# Fitting a minibinder to an enterococcal MGA domain

The surface covered by the binder was largely helical, with a band of hydrophobic and aromatic side chains bordered by polar and charged ones. It belonged to an Enterococcus protein containing an M protein trans-acting positive regulator (MGA) HTH domain.

Target sequence: MNVKGKRMMLDNLLESKVRNKVLIFMILFNNNVLHLDKMSTYLNISDVYLKYLVTELNQLLQGKARIQFQKNKHLKLIMAKNVNYLEIIHQIYGESIIL

Starting minibinder, 82 residues: QQEEEEEIARSLTFAQIEELVDPFRELYRFVSRGRASGKMSPEEIKEELKALAREFVARFKEKLDRKMLRLFGDFLKRLIDQ

Predicted complex (target, then binder):
């Protein structure tokens, strides 16, 4: 109860896009390569929307990480040398506060 | 430390990842809003962030295993140190 009283609530609609981006990154970091359909099914989003989110992630993370679209509908995460896992998560959340 | 942290992150199940995402978001949002408001000093933000983190750990202790607690702690430390 007290935790809810201290938090600053944001609309679920604005938060779901950023939440999905963090999930995409964390799952691909965990698996390294994953079939696109498995990711979209897990997140309960369309393949088209998933590709859109991956494109935005690649723009955001330029120089630090990149998600490649590989043959046979696989996604592969490539991280730059010396880039911290949690730093990327922080950067993705930073996108949500641009406004 | 980073190598151990990444090894833990790679070992998580999808369910464990989902359990971490929401607490990570809440901690990040608290710090971001506190800094942007101009109403809290860095020390006040740090202390309130620690208090919020303790409440998350207490609330979810039966769901958080040792690996998840390690990543949660490392995430918190990065928020405090930034």
């Amino acid at each position: 109860m007290n935790v809810k009283g201290k938090r600053m609530m944001l609309d679920n609609l604005l938060e779901s896009k950023v939440r999905n981006k963090v999930l995409i990154f964390m799952i691909l970091f965990n698996n390294n390569v994953l079939h696109l359909d498995k990711m979209s099914t897990y997140l309960n989003i369309s393949d088209v929307y998933l590709k859109y989110l991956v494109t935005e992630l690649n723009q955001l993370l330029q120089g630090k990480a990149r998600i490649q679209f590989q043959k046979n509908k696989h996604l592969k995460l490539i991280m730059a040398k010396n880039v911290n896992y949690l730093e990327i998560i922080h950067q993705i959340y930073g996108e949500s506060i641009i406004l | 430390q980073q190598e151990e942290e990444e090894e833990i992150a790679r070992s998580l199940t999808f369910a464990q990842i989902e359990e971490l995402v929401d607490p990570f978001r809440e901690l990040y949002r608290f710090v971001s809003r506190g800094r942007a408001s101009g109403k809290m000093s860095p020390e006040e933000i740090k202390e309130e962030l620690k208090a919020l983190a303790r409440e998350f750990v207490a609330r979810f202790k039966e769901k958080l295993d040792r690996k998840m607690l390690r990543l949660f702690g490392d995430f918190l430390k990065r928020l405090i140190d930034q």

The binder's second helix lay along the target's V22, L23, M26, I27 and Y93. Its first helix met the target's F29 and Y85, and its fourth met L86 and H90. All structures here were computer models, and all binding outcomes were predictions drawn from them, not measurements. Each variant was made from the running best and compared with it.

## R to W at position 33, L to F at position 79

Together, these changes made the binder a worse predicted partner for the target. Neither residue at position 33, in helix 2, held a steady contact. In helix 4, F79 rested against the target's H90 as leucine had, while the binder's Q82 lost its hydrogen bond to that histidine. The added aromatic bulk found no new partner, and the starting design remained the running best.

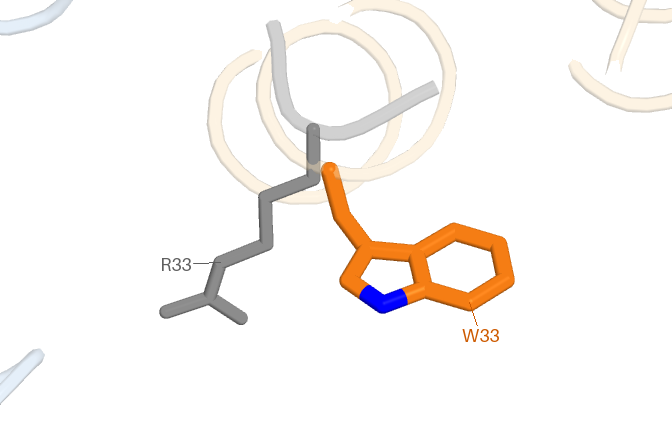
R to W at position 33, with the old binder laid onto the new pose and no target residue near enough to draw; close-ups show old side chains gray, new ones orange and target residues blue. The close-ups each come from a single predicted structure, whose polar contacts are dashed; the text follows the consensus of the predictions, so the two can differ.

## E to I at position 18

This variant was predicted to bind more tightly than the running best. In helix 2, glutamate had only grazed the target's R19, L23 and Y42, whereas isoleucine packed against L23. A hydrocarbon probably suited that leucine better than a carboxylate did. Although the binder's Y28 lost a hydrogen bond to the target's G94 backbone, I18 was carried forward.

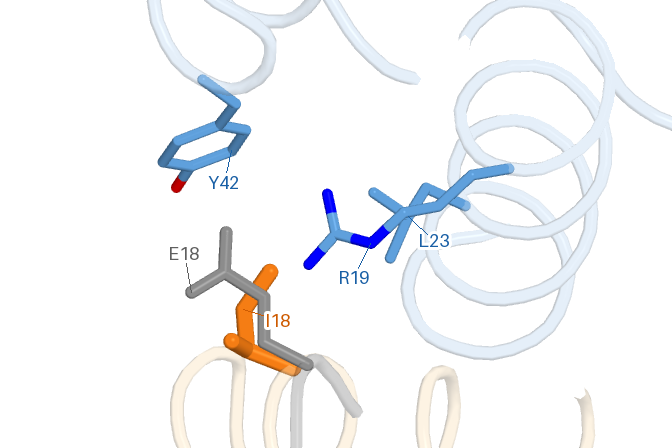
E to I at position 18, with target R19, L23 and Y42.

## A to L at position 9, I to V at position 18

This variant looked like a far worse binder in the model. L9, in helix 1, kept alanine's contacts with the target's F29 and Y85 and added a backbone hydrogen bond to N30. The shorter V18 touched the target's Y42 instead of L23. Crowding at position 9 or lost packing at position 18 could have been responsible, and neither change was kept.

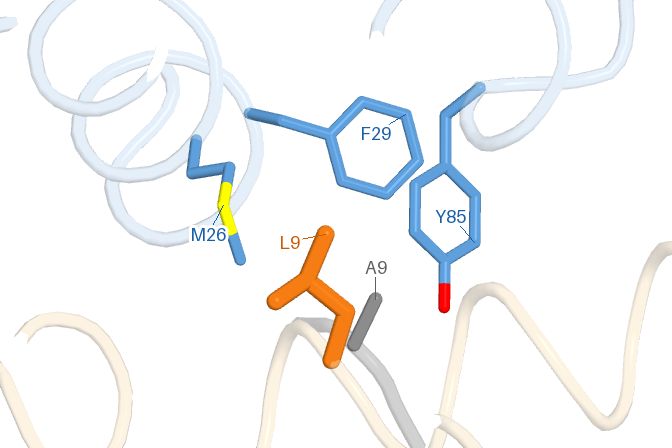
A to L at position 9, with target M26, F29 and Y85.

## R to Y at position 33, L to Y at position 79

With these two tyrosines, the binder was expected to hold the target much less strongly. Position 33 again made no steady contact. Y79 packed against the target's H90, which leucine now only brushed, but the binder's F24 lost the target's L86. A ring at position 79 may have disturbed nearby packing, though neither aromatic pair separated the two positions. Both changes were dropped.

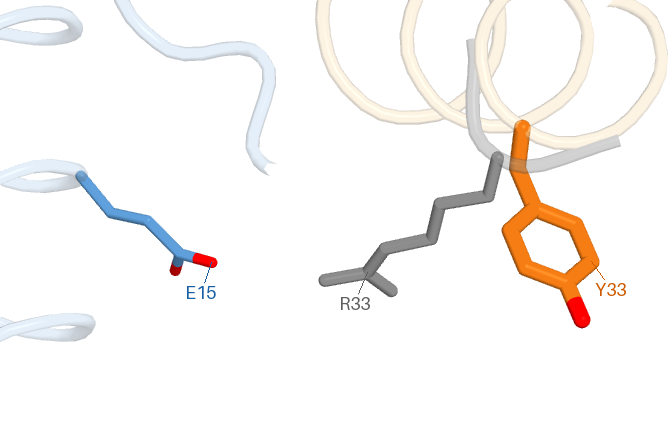
R to Y at position 33, with target E15.

## Q to N at position 2

Here the shorter amide kept predicted binding about steady. At the start of helix 1, glutamine had skimmed the target's N82, V83 and N84. Asparagine formed a hydrogen bond to N84, while the binder's A36 lost contact with the target's L99. Such a peripheral bond may gain little over bonding to water. The running best stood.

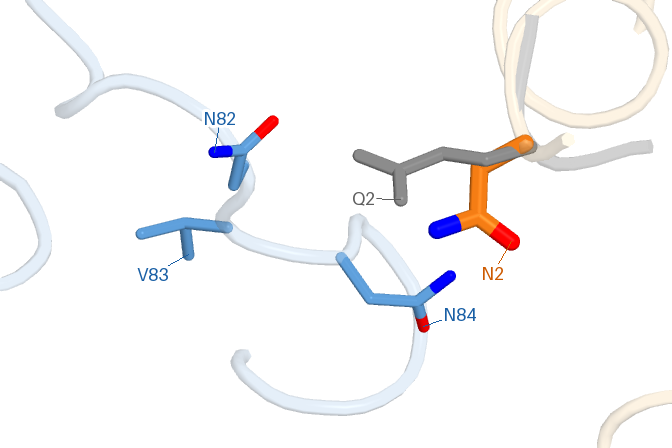
Q to N at position 2, with target N82, V83 and N84.

## A to I at position 9, R to E at position 10

With this pair in helix 1, predicted binding got far worse, and the variant could not be placed reliably. A9 had fitted against the target's F29 and Y85, while R10 had packed on F29 and hydrogen-bonded to its backbone. Branched isoleucine may have needed too much room, and glutamate's side chain could not donate that bond. Both were discarded.

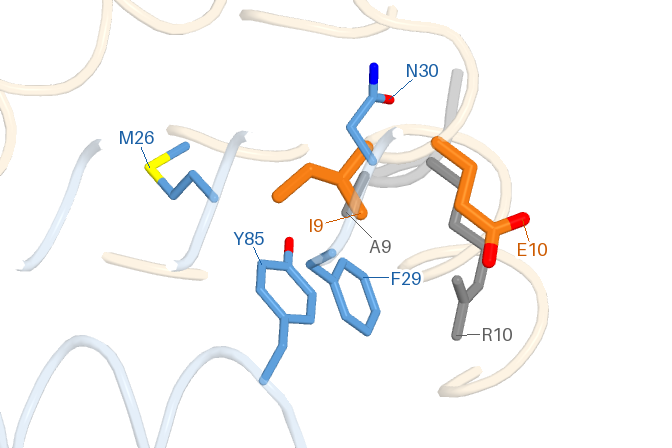
A to I at position 9 and R to E at position 10, with target M26, F29, N30 and Y85.

## Q to L at position 2, L to A at position 20

These changes made the binder far worse in the prediction and left its placement uncertain. Q2 had barely reached the target's N82 to N84, and L20, in helix 2, had only grazed the target's M26. Such light contacts did not explain the result, although L20 may have supported the binder's own fold. Neither change was retained.

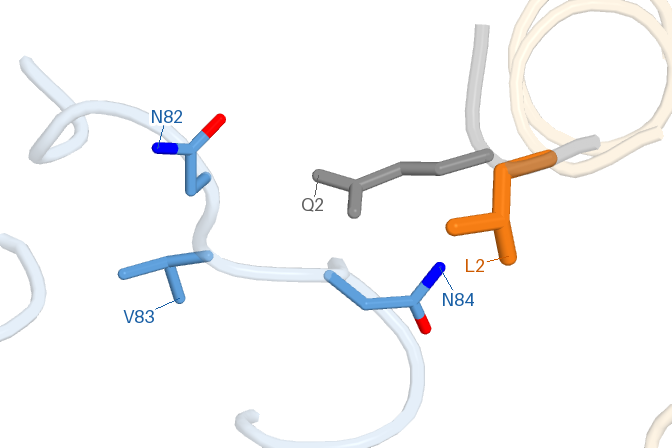
Q to L at position 2, with target N82, V83 and N84.

## I to E at position 17, V to S at position 21

This variant was predicted to bind much more loosely, with no dependable arrangement on the target. In helix 2, I17 had packed against the target's M26, I27 and N30, and V21 against R19, V22 and L23. A charge and a small hydroxyl group were probably poor substitutes on this mostly hydrophobic patch, and the pair was rejected.

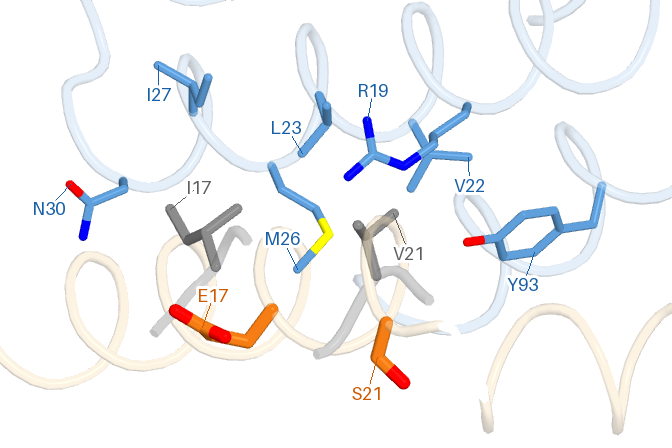
I to E at position 17 and V to S at position 21, laid onto the earlier design's pose, with target R19, V22, L23, M26, I27, N30 and Y93.

## F to M at position 75, Q to M at position 82

The double methionine variant looked like a far weaker binder, and its modeled position was unreliable. F75, in helix 4, had lain against the target's L86, I89 and H90, and the terminal Q82 against H90. Flexible methionines may have replaced the rigid ring and the amide poorly. The running best was unchanged.

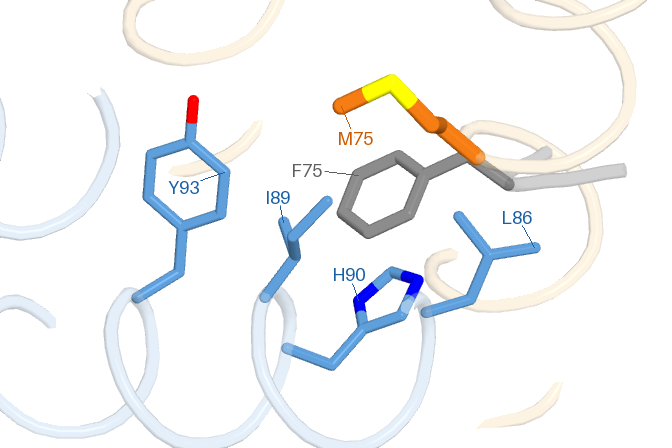
F to M at position 75, with target L86, I89, H90 and Y93.

## F to L at position 14, R to Q at position 25

With these helix 2 changes, the binder was expected to bind more strongly. L14 preserved phenylalanine's packing against the target's I27 and Y42. R25 had sat close to the target's R19, another positive charge. Neutral Q25 stayed against the target's Y93 and added hydrogen bonds involving Y93 and the E15 backbone. Relief of repulsion was a plausible cause, though neither change was tested alone. Both were carried forward.

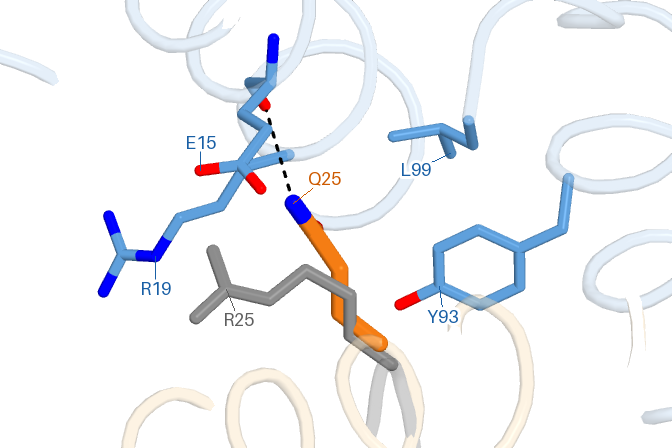
R to Q at position 25, with target E15, R19, Y93 and L99.

## L to E at position 14, R to H at position 78

Here the two changes lowered predicted binding. E14 hydrogen-bonded to the target's N31 but placed a charge against I27 and Y42, which may have been costly. In helix 4, H78 exchanged arginine's hydrogen bond to the target's N84 for one to H90. The binder's E5 also lost the target's N84 and L86. Neither change was kept.

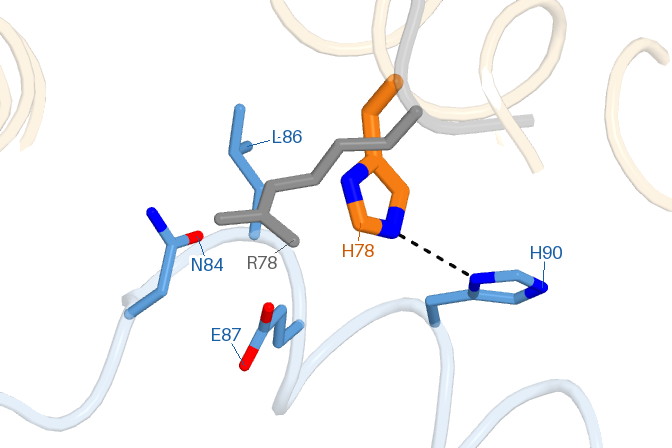
R to H at position 78, with target N84, L86, E87 and H90.

## R to S at position 78

With serine here, predicted binding stayed about where it was. Arginine had reached across the target's N84, L86, E87 and H90, whereas serine touched only H90 and hydrogen-bonded to it. The long side chain thus seemed dispensable, hinting that E14 had hurt the previous variant, though histidine could have too. The running best kept R78.

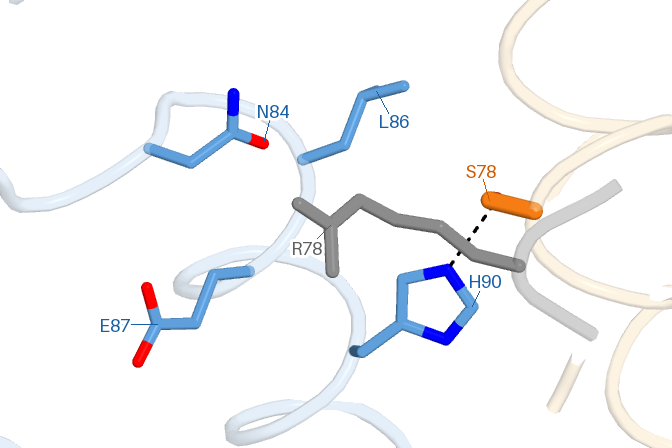
R to S at position 78, with target N84, L86, E87 and H90.

## Q to N at position 2, R to K at position 29

These conservative changes improved predicted binding. N2 touched the target's N84 more lightly than glutamine had. K29, in helix 2, retained arginine's packing and salt bridge with the target's E15, and the binder's Q25 gained contact with the target's R19. Since N2 alone had been neutral on an earlier design, lysine was the likelier contributor, but the contacts gave no clear reason. Both were carried forward.

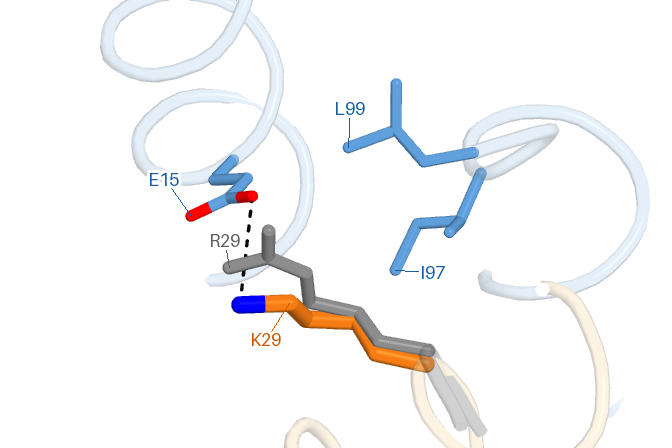
R to K at position 29, with target E15, I97 and L99.

## A to R at position 9, Q to M at position 25

This variant was predicted to be much looser than the running best and had no trustworthy docking position. Arginine put a long, charged side chain where alanine had met the target's F29 and Y85. Methionine lacked the amide with which Q25 had bonded to the target's E15 backbone. Either could have mattered, and both were dropped.

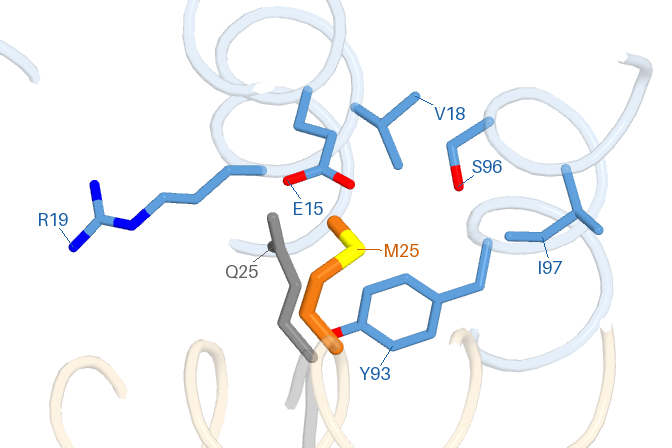
Q to M at position 25, with target E15, V18, R19, Y93, S96 and I97.

## F to Y at position 75, R to S at position 78

This helix 4 variant looked like a better binder in the model. Of phenylalanine's target partners, L86, I89, H90 and Y93, tyrosine kept only L86. S78 again hydrogen-bonded to the target's H90. Elsewhere, the binder's D22 and Y28 gained packing against the target's R19 and I97, respectively. Serine alone had been neutral earlier, pointing to tyrosine or the combination, although the thinner local contacts did not explain the gain. Both changes were adopted.

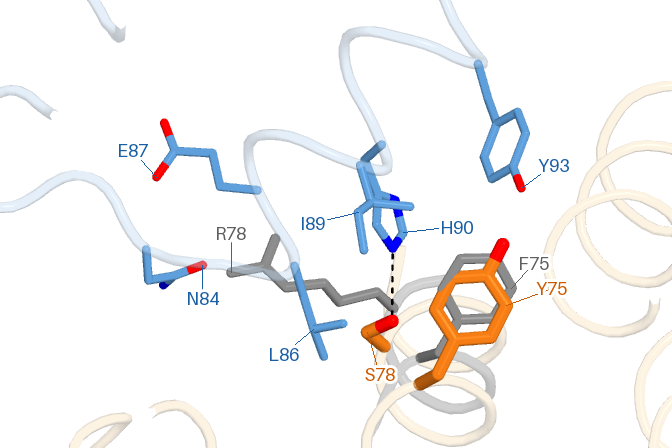
F to Y at position 75 and R to S at position 78, with target N84, L86, E87, I89, H90 and Y93.

## V to A at position 21, L to F at position 71

With these changes, the binder was expected to bind far less strongly. V21 had packed against the target's R19, V22, L23 and M26, and alanine kept only L23 of these. In helix 4, F71 added the target's M26 to leucine's contact with Y85. Shrinking valine probably left a gap, though the new ring may also have crowded the interface. Neither was kept.

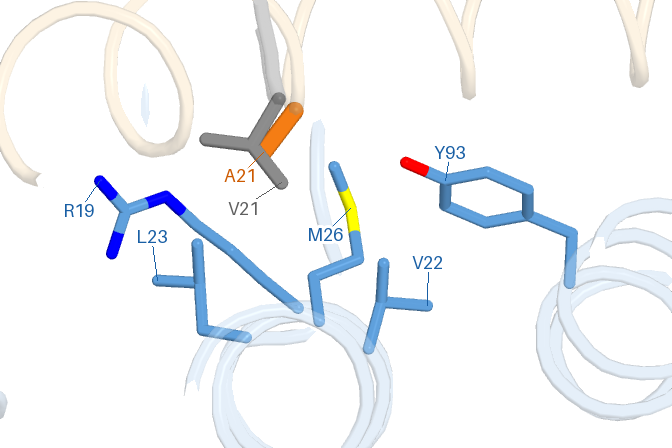
V to A at position 21, with target R19, V22, L23, M26 and Y93.

## E to I at position 6, S to E at position 11

Here the two helix 1 changes sharply lowered predicted binding. E6 had packed against the target's F29 and hydrogen-bonded to the Y85 backbone, whereas isoleucine held no steady contact. S11 had grazed the target's N30, while E11 packed against and hydrogen-bonded to Y42. The binder's E5 and A9 also lost contacts, suggesting that the helix had shifted. The pair was rejected.

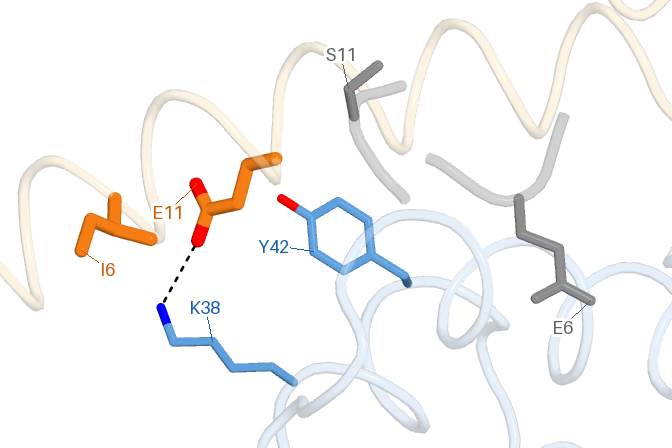
E to I at position 6 and S to E at position 11, with the old binder laid onto the new pose, beside target K38 and Y42.

## The final design and what the target favored

The best design overall carried N2, L14, I18, Q25, K29, Y75 and S78. It was predicted to bind far better than the starting design, with a confidently modeled interface.

Final sequence: QNEEEEEIARSLTLAQIIELVDPFQELYKFVSRGRASGKMSPEEIKEELKALAREFVARFKEKLDRKMLRLFGDYLKSLIDQ

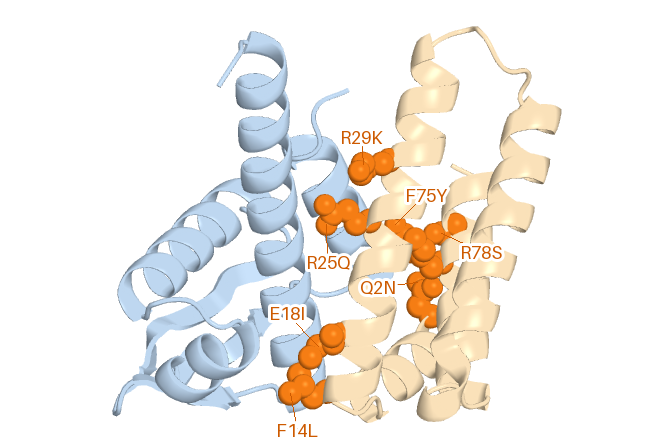
The final complex, with the target pale blue, the binder pale orange and side chains differing from the start shown as orange spheres.

The predictions favored a hydrophobic face on helix 2, with the binder's L14, I17 and V21 covering the target's V22, L23, M26, I27 and Y42, and the aromatic F24 and Y28 against the target's Y93. Isoleucine was preferred to glutamate at position 18. At the charged border, the best design paired the binder's D22 with the target's R19 and its K29 with the target's E15, keeping a neutral amide at position 25.

In helix 1, the models favored a small A9 against the target's F29 and Y85, flanked by E6 and R10. In helix 4, they favored a ring at position 75 beside the target's L86, while a small polar residue at position 78 sufficed for H90.

The predictions argued against enlarging position 9, shrinking position 21, putting acids at positions 14 or 17, and adding rings at positions 33 and 79 together. Each of these warnings came from paired changes, so none established the cost of a single residue.